Recognizing this site on a DUF6881 domain-containing protein from Pseudomonadota means covering aromatic and aliphatic side chains while satisfying the loop backbones and charged groups among them. The binder here was an antibody Fv, numbered sequentially along each chain. All structures and outcomes were computed, and none was measured experimentally.

Target sequence: MSSYIYSKWHNSPENYPVEFYSELNNDRFETRKVEIFKDGSLGFASQKASSKTTKLGIAAVPPLNEIANQAEFDIKTITPQQFEAKWKEATEK

Starting design: VH: EVQLVQSGAEVKKPGSSVKVSCKASGGTLSKHAISWVRQAPGQGLEWMGVILRNGDKTDYAQKFQGRVTITADESTSTAYMELSSLRSEDTAVYYCARLELWLYLDYFAYWGQGTLVTVSS VL: NFMLTQPHSVSESPGKTVTISCTRSSGNIGGYLVQWYQQRPGSAPTTVIYRNNKRPSGVPDRFSGSIDSSSNSASLTISGLKTEDEADYYCQSGDLSSYYVVFGGGTKLTVL

This is the structural model for those sequences.
Amino acid sequence: MSSYIYSKWHNSPENYPVEFYSELNNDRFETRKVEIFKDGSLGFASQKASSKTTKLGIAAVPPLNEIANQAEFDIKTITPQQFEAKWKEATEK
Amino acid sequence: EVQLVQSGAEVKKPGSSVKVSCKASGGTLSKHAISWVRQAPGQGLEWMGVILRNGDKTDYAQKFQGRVTITADESTSTAYMELSSLRSEDTAVYYCARLELWLYLDYFAYWGQGTLVTVSS
Amino acid sequence: NFMLTQPHSVSESPGKTVTISCTRSSGNIGGYLVQWYQQRPGSAPTTVIYRNNKRPSGVPDRFSGSIDSSSNSASLTISGLKTEDEADYYCQSGDLSSYYVVFGGGTKLTVL
């Protein structure tokens, strides 16, 4: 069963995203992702397709309490509907 | 505390292959990207490649493409680097390193102790 | 594709301050992540700075990292130099479009 999270990276470098919407499998690996960049543009990734610069994360997402203890990141669970809305926005013109 | 323990030094002949292991203790490799970096005597650090833990994807520096294979065994928390068609220029200390950030390659937080591979006739 | 260029060597007296530069050949260095590693003779590298200016636990605050966009360079600054700081120092960076990791050529710091 998939889980869904939202992350915000405070003070990320200019070329890196500021916000992330992630679909996770049972092992907590990303299966789909939307990235929001500082200019408001969106990137997306899945196992089969991606926008030019967006890739799925390289490792499993840690438990949320471990991430929430890091000052650079805000993180929370979101609903599948919240993820799907953002996915639609990123993948449609 | 996470420690990365590598296999022992090896002496190899030109044209052969070497496979170096990197085992985690006090932590895991199953959820983290692992990179391999080498250092020839008196030289700088040279990135060889990475194994990602999402989809078992690998990426290699162009210099090593076709000669290097990086793998991982989740059941033993062990990563491997195999380098084939060895030449004398491959004499180096080989390091494994574990990345911490799940999003991107950022920094190598834990390094193995290094494995000296000597390639001589 | 890009390169990171460091001075081959720097030297300074104990108690003084040294700065080691790391210049990126293409792309704005401030738009990426830069790490710094210390390697003492016979030892594996250790991280002294990550994500441009952060110190891992146990690294003294006399180590600092900075970015200068005008010169397209990162800098590692070590104040209050001690003889134990004598080591090789490597910068490291990458880019978003690939999983490539690039190291600078390394800088030998001598503490006289």
């Amino acid at each position: 069963m998939s889980s869904y999270i939202y992350s915000k990276w405070h003070n990320s470098p200019e070329n890196y995203p500021v916000e992330f919407y992630s679909e996770l499998n049972n092992d907590r690996f990303e299966t789909r992702k939307v990235e929001i960049f500082k200019d408001g543009s969106l990137g997306f990734a899945s196992q089969k397709a991606s926008s030019k610069t967006t890739k799925l994360g390289i490792a499993a997402v840690p438990p949320l309490n471990e991430i929430a203890n890091q000052a650079e990141f805000d993180i929370k669970t979101i609903t599948p509907q919240q993820f799907e809305a953002k996915w639609k926005e990123a993948t449609e013109k | 505390e996470v420690q990365l323990v590598q296999s022992g030094a090896e002496v190899k002949k030109p044209g052969s292959s070497v496979k170096v292991s990197c085992k985690a203790s006090g932590g895991t490799l199953s959820k983290h990207a692992i990179s391999w970096v080498r250092q020839a005597p008196g030289q700088g650090l040279e990135w060889m490649g990475v194994i990602l833990r999402n989809g078992d994807k690998t990426d290699y520096a162009q210099k090593f493409q076709g000669r290097v294979t990086i793998t991982a065994d989740e059941s033993t928390s062990t990563a491997y680097m195999e380098l084939s068609s060895l030449r004398s220029e491959d004499t180096a200390v080989y390091y494994c390193a574990r990345l911490e950030l799940w999003l991107y390659l950022d920094y190598f937080a834990y390094w193995g102790q290094g494995t000296l591979v000597t390639v001589s006739s | 594709n890009f390169m990171l260029t460091q001075p081959h060597s720097v030297s300074e007296s104990p108690g003084k301050t040294v700065t080691i530069s790391c210049t990126r050949s293409s792309g704005n260095i401030g738009g990426y992540l830069v790490q710094w590693y210390q390697q003492r003779p016979g030892s594996a590298p250790t991280t002294v700075i990550y994500r441009n200016n952060k110190r891992p636990s146990g690294v003294p605050d006399r180590f600092s990292g900075s970015i200068d966009s005008s010169s397209n360079s990162a800098s590692l600054t070590i104040s209050g130099l001690k003889t134990e700081d004598e080591a090789d120092y490597y910068c490291q960076s990458g880019d978003l479009s690939s999983y490539y990791v690039v190291f600078g050529g390394g800088t030998k710091l001598t503490v006289l």

At the start, the third heavy-chain loop lay against target Trp9, Tyr16, Phe20, Phe73 and the segment from Ile58 to Pro62. The light chain met target Pro13, Asn15, Tyr16, Lys55 and Glu72, among others. Each variant was made from the incumbent, the best design up to that point.

Changing light-chain Gly30 to Ala compromised predicted affinity. Both residues only grazed target Pro13 and Glu14, so local contacts did not explain the result. Elsewhere, heavy-chain Lys31 lost its hydrogen bond to target Asp27, and light-chain Lys54 its salt bridge to target Glu72.

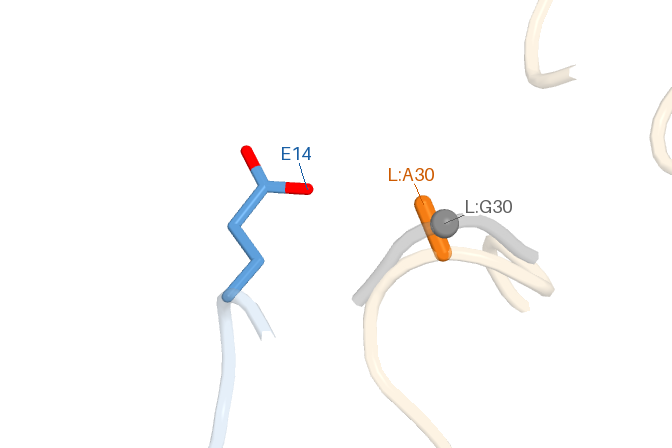
Light-chain Gly30 to Ala beside target Glu14, with the old residue gray, the new orange and the target blue. The close-ups each come from a single predicted structure, whose polar contacts are dashed; a bond that most other predictions lack is treated as absent in the text.

Light-chain Tyr32 to Ala with Leu33 to Ile made the modelled binder hold less tightly. Isoleucine kept leucine's packing against target Trp9, Pro13 and Tyr16, and added a backbone hydrogen bond to Tyr16. Tyrosine and alanine both made only marginal contact, though the ring may have supported the loop.

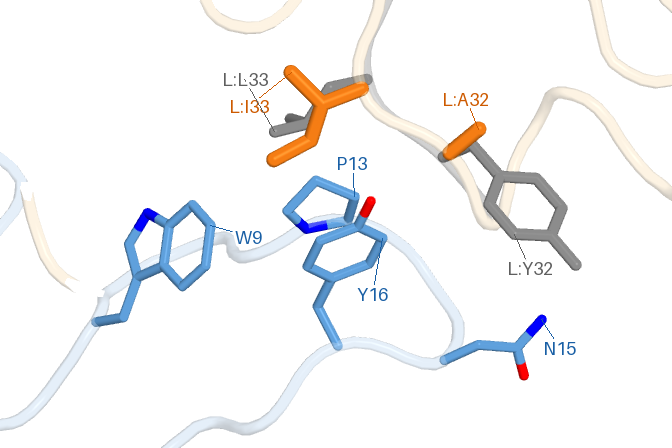
Light-chain Tyr32 to Ala and Leu33 to Ile, with target Trp9, Pro13, Asn15 and Tyr16.

Light-chain Gly31 to Ile was estimated to diminish binding. The glycine backbone had hydrogen-bonded to target Asn15, whereas that of isoleucine bonded to target Tyr16 instead. A branched side chain probably disfavored the close approach to Asn15.

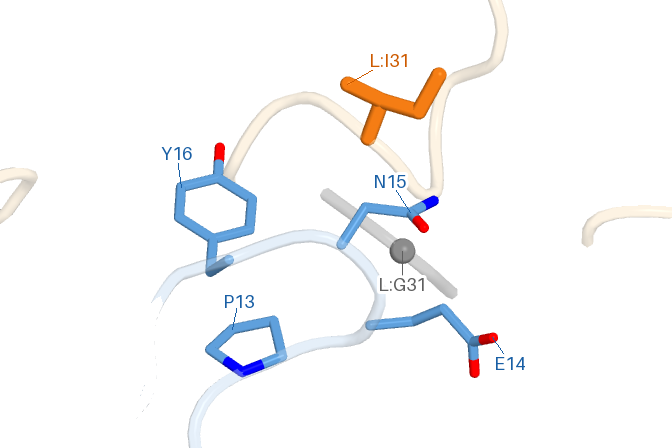
Light-chain Gly31 to Ile, with target Pro13 through Tyr16.

Against the incumbent, heavy-chain Tyr104 to Met was predicted to bind worse. Tyrosine had nestled among target Trp9, Tyr16, Pro17 and Phe20 and hydrogen-bonded to target Glu35. Methionine kept only the Tyr16 contact, suggesting that a flexible nonpolar chain could not replace a broad ring with a polar tip.

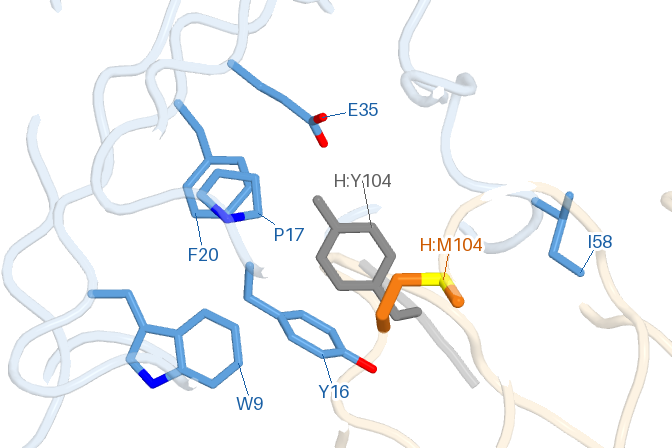
Heavy-chain Tyr104 to Met, with target Trp9, Tyr16, Pro17, Phe20 and Glu35.

The variant with heavy-chain Lys31 to Arg and light-chain Tyr99 to Trp was predicted to outbind the incumbent, and replaced it. Arginine stayed against target Ala60 but lost lysine's hydrogen bonds to target Asp27 and Ala60, and approached the like-charged target Arg28. Tryptophan covered target Lys55 and Ile58 as tyrosine had. Its larger ring may have helped, but neither substitution was tested alone.

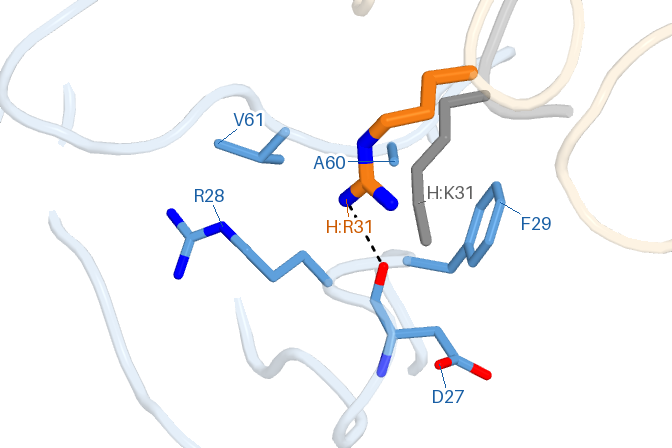
Heavy-chain Lys31 to Arg, with target Asp27, Arg28 and Ala60.

With heavy-chain Leu99 to Glu and Leu103 to Asp, computed affinity fell. Position 99 made no lasting target contact in either form. Heavy-chain Leu103 had rested on target Phe20 and Phe73; aspartate lost Phe73 and formed a salt bridge to target Lys33, close to target Glu30 and Glu35. Repulsion and the cost of burying charge plausibly outweighed that bridge.

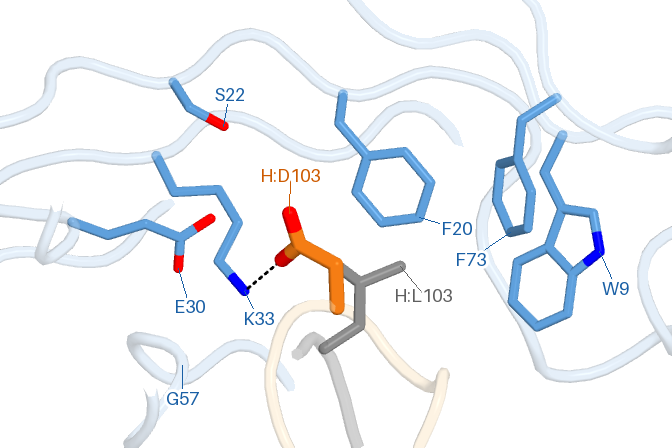
Heavy-chain Leu103 to Asp, with target Phe20, Glu30, Lys33 and Phe73.

Heavy-chain Arg53 to Val with light-chain Leu33 to Phe greatly loosened the predicted hold. Arginine had contacted target Phe29 and Ala59, with a backbone hydrogen bond to target Ile58, while leucine had fitted against target Trp9, Pro13 and Tyr16. The variant could not be placed reliably, leaving its contacts unknown.

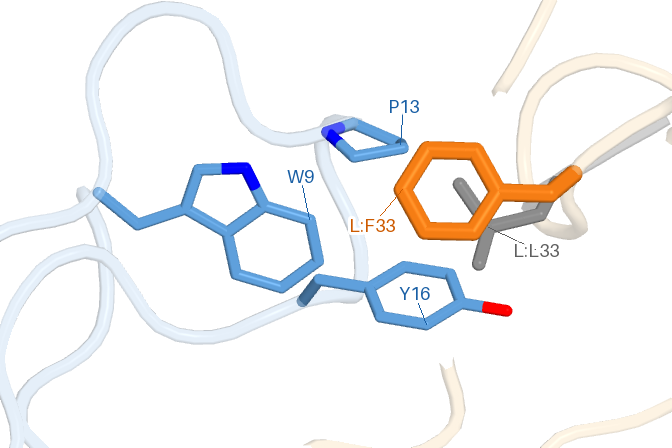
Light-chain Leu33 to Phe, with target Trp9, Pro13 and Tyr16.

The calculations indicated that light-chain Gly30 to Leu sharply diminished binding. Leucine, like glycine, merely brushed target Pro13 and Glu14, while the second heavy-chain loop lost contacts with target Phe29, Ile58 and Ala59. Together with the alanine result, this suggested that the light-chain loop needed glycine's conformational freedom.

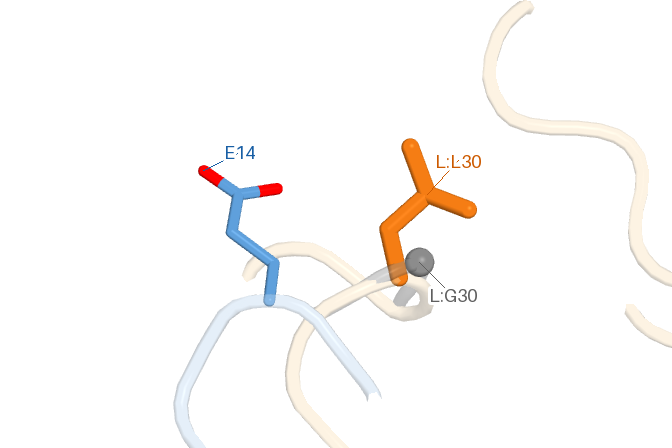
Light-chain Gly30 to Leu beside target Glu14.

Relative to the incumbent, heavy-chain Leu52 to Lys with Tyr104 to Glu bound worse in the model. Lysine preserved leucine's contact with target Ile58. Glutamate gave up tyrosine's aromatic packing and its bond to target Glu35, only skimming target Lys55 and Ile58. A carboxylate presumably suited that nonpolar patch and its acidic neighbor poorly.

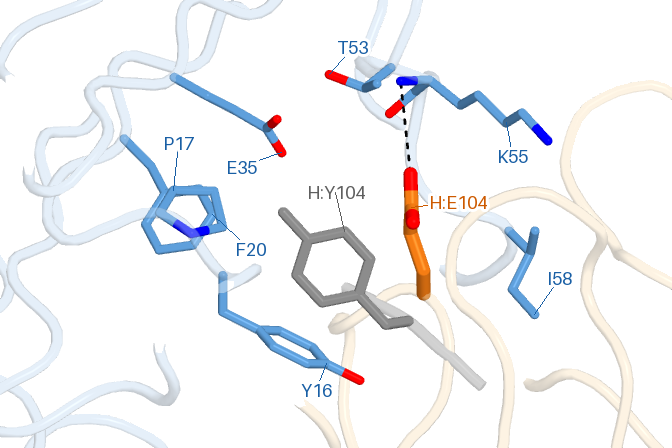
Heavy-chain Tyr104 to Glu, with target Tyr16, Phe20, Glu35, Lys55 and Ile58.

The binder with heavy-chain Arg31 to Pro and light-chain Tyr50 to Thr was predicted to fall far short of the incumbent. Proline lost arginine's packing against target Ala60, and threonine, in the framework, lost tyrosine's faint contact with target Glu72. Proline may have distorted the first heavy-chain loop, although either substitution could have been responsible.

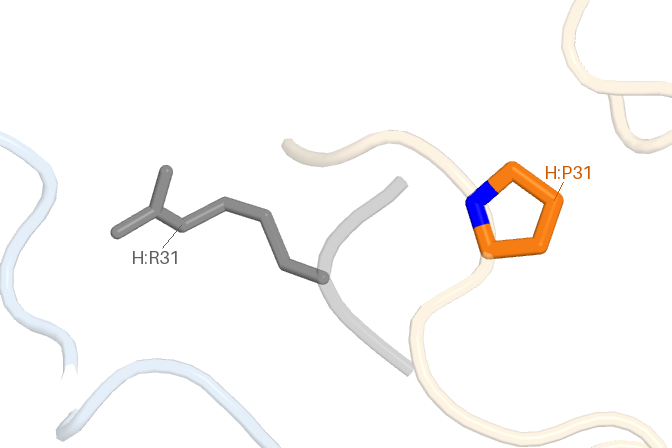
Heavy-chain Arg31 to Pro, with the old binder superimposed on the new pose and no target residue near enough to draw.

For heavy-chain Tyr104 to Val with light-chain Tyr32 to Phe, expected affinity was severely compromised. Valine, like methionine before it, retained only target Tyr16 from tyrosine's network and could not reach or bond to target Glu35. Light-chain Tyr32 lay against target Tyr16 in this incumbent, but phenylalanine scarcely met it.

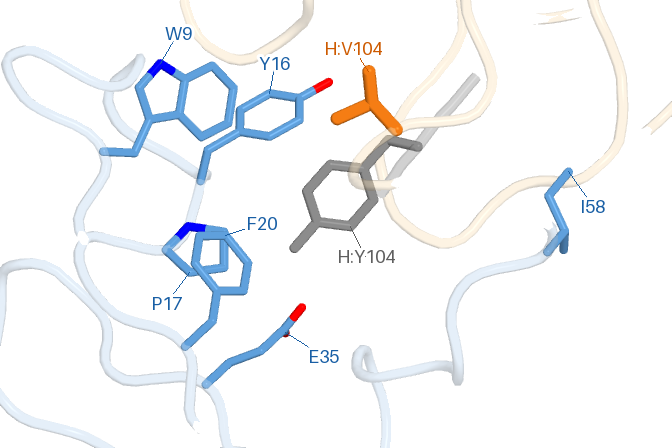
Heavy-chain Tyr104 to Val, with target Trp9, Tyr16, Pro17, Phe20 and Glu35.

Heavy-chain Leu105 to Pro made the modelled binder stick more tightly and was carried forward. Leucine had only glanced off target Ile58 in the incumbent, whereas proline settled against it. The compact ring probably fitted this aliphatic surface better, and may also have stiffened the third heavy-chain loop in its bound shape.

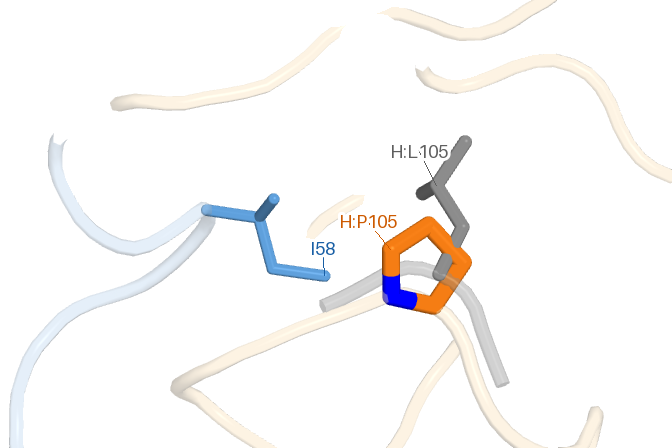
Heavy-chain Leu105 to Pro beside target Ile58.

Heavy-chain Ser30 to Asn with light-chain Gly31 to Pro was estimated to weaken binding greatly. Serine and asparagine alike hardly reached target Phe29. Proline, which has no backbone amide hydrogen, lost glycine's hydrogen bonds to target Asn15, as isoleucine had. Neighboring light-chain Tyr32 also lost its packing against target Tyr16.

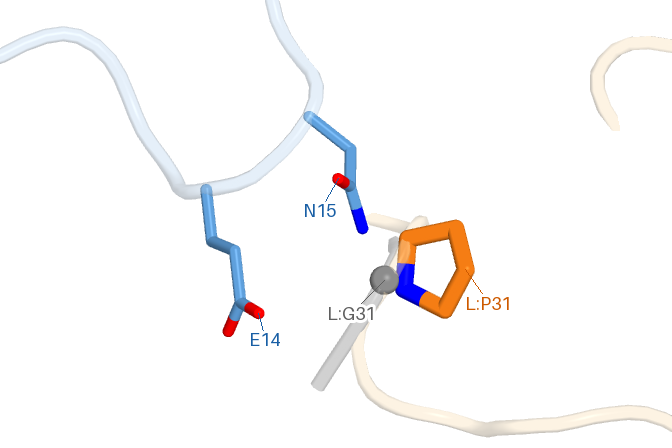
Light-chain Gly31 to Pro near target Glu14 and Asn15, with the old binder superimposed on the new pose.

Compared with the incumbent, heavy-chain Arg31 to His was predicted to bind far worse. Histidine still touched target Ala60 but lacked the backbone hydrogen bond that arginine made to it in this incumbent, and light-chain Tyr32 came away from target Tyr16. These modest changes did not fully explain so large a loss.

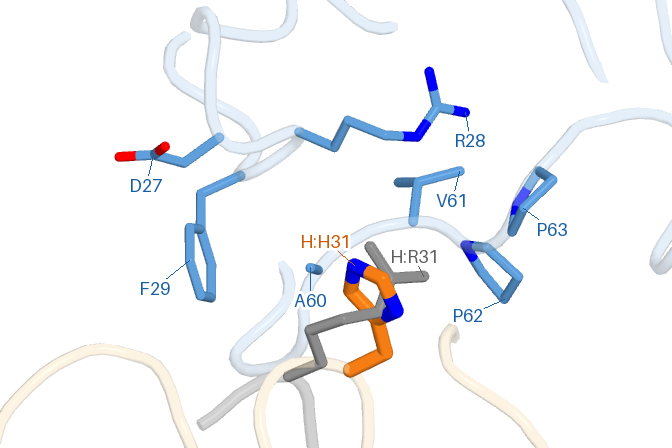
Heavy-chain Arg31 to His, with target Asp27, Arg28, Phe29 and Ala60.

The variant with heavy-chain Leu52 to Tyr and light-chain Ser98 to Thr surpassed the incumbent in predicted binding and took its place. Tyrosine lay against target Ile58 as leucine had, and threonine remained as marginal to target Lys55 as serine. Backbone hydrogen bonds to both target residues were lost elsewhere, so the contacts left the gain unexplained.

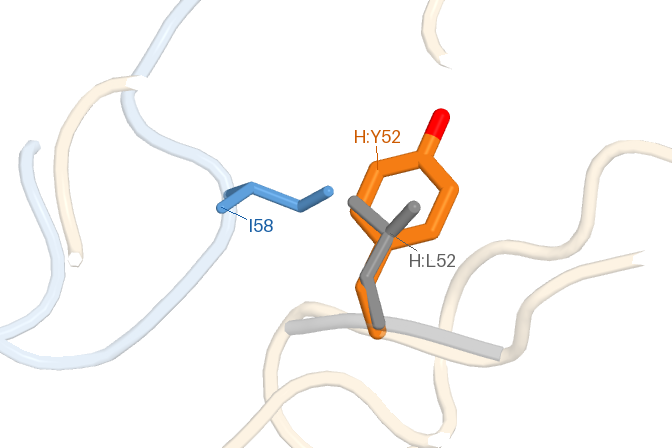
Heavy-chain Leu52 to Tyr beside target Ile58.

With heavy-chain Leu103 to Asp and light-chain Gly30 to Ala, computed affinity dropped steeply. Leucine had contacted target Trp9, Phe20 and Phe73, whereas aspartate found no stable partner, consistent with a poor match between charge and aromatic surface. Alanine again only grazed target Pro13 and Glu14, but had been unfavorable alone and may have contributed.

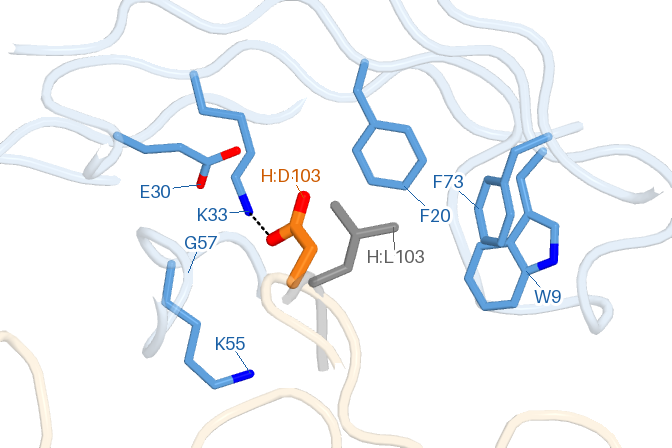
Heavy-chain Leu103 to Asp, with target Trp9, Phe20, Lys33 and Phe73.

The best design overall carried heavy-chain Lys31 to Arg, Leu52 to Tyr and Leu105 to Pro, with light-chain Ser98 to Thr and Tyr99 to Trp. It was predicted to bind far better than the start, through a confidently modelled interface.

Final design: VH: EVQLVQSGAEVKKPGSSVKVSCKASGGTLSRHAISWVRQAPGQGLEWMGVIYRNGDKTDYAQKFQGRVTITADESTSTAYMELSSLRSEDTAVYYCARLELWLYPDYFAYWGQGTLVTVSS VL: NFMLTQPHSVSESPGKTVTISCTRSSGNIGGYLVQWYQQRPGSAPTTVIYRNNKRPSGVPDRFSGSIDSSSNSASLTISGLKTEDEADYYCQSGDLSTWYVVFGGGTKLTVL

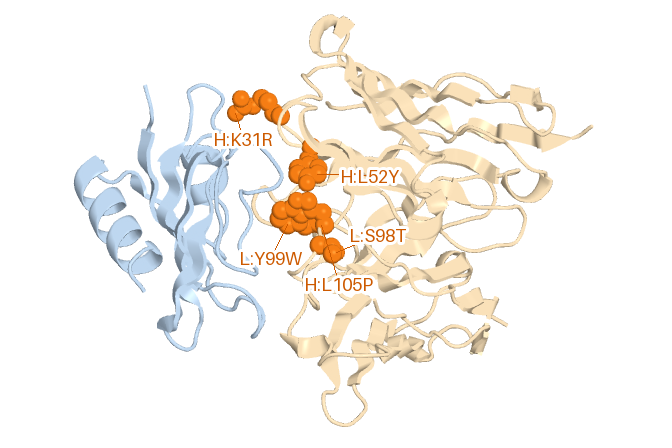
The final complex, with the target pale blue, the binder pale orange and the side chains that differ from the start as orange spheres.

The predictions favored a largely nonpolar third heavy-chain loop: Leu103 against the target's aromatic rings, Tyr104 packing among them while bonding to target Glu35, and Pro105 on target Ile58. Heavy-chain Trp102, never varied, added broad packing and backbone hydrogen bonds to target Ile58 and Ala59. Aromatic rings at heavy-chain 52 and light-chain 99 also covered target Ile58, and heavy-chain Arg31 met target Ala60, although each arrived with a second substitution.

In the light chain, the models favored glycine at 30 and 31, the latter bonding to target Asn15, and retained Leu33 against target Trp9 and Tyr16, with the untested Arg51 and Lys54 paired to target Glu72. They argued against replacing those glycines, placing acids at heavy-chain 103 or 104, removing the ring at heavy-chain 104, or putting histidine, and possibly proline, at heavy-chain 31.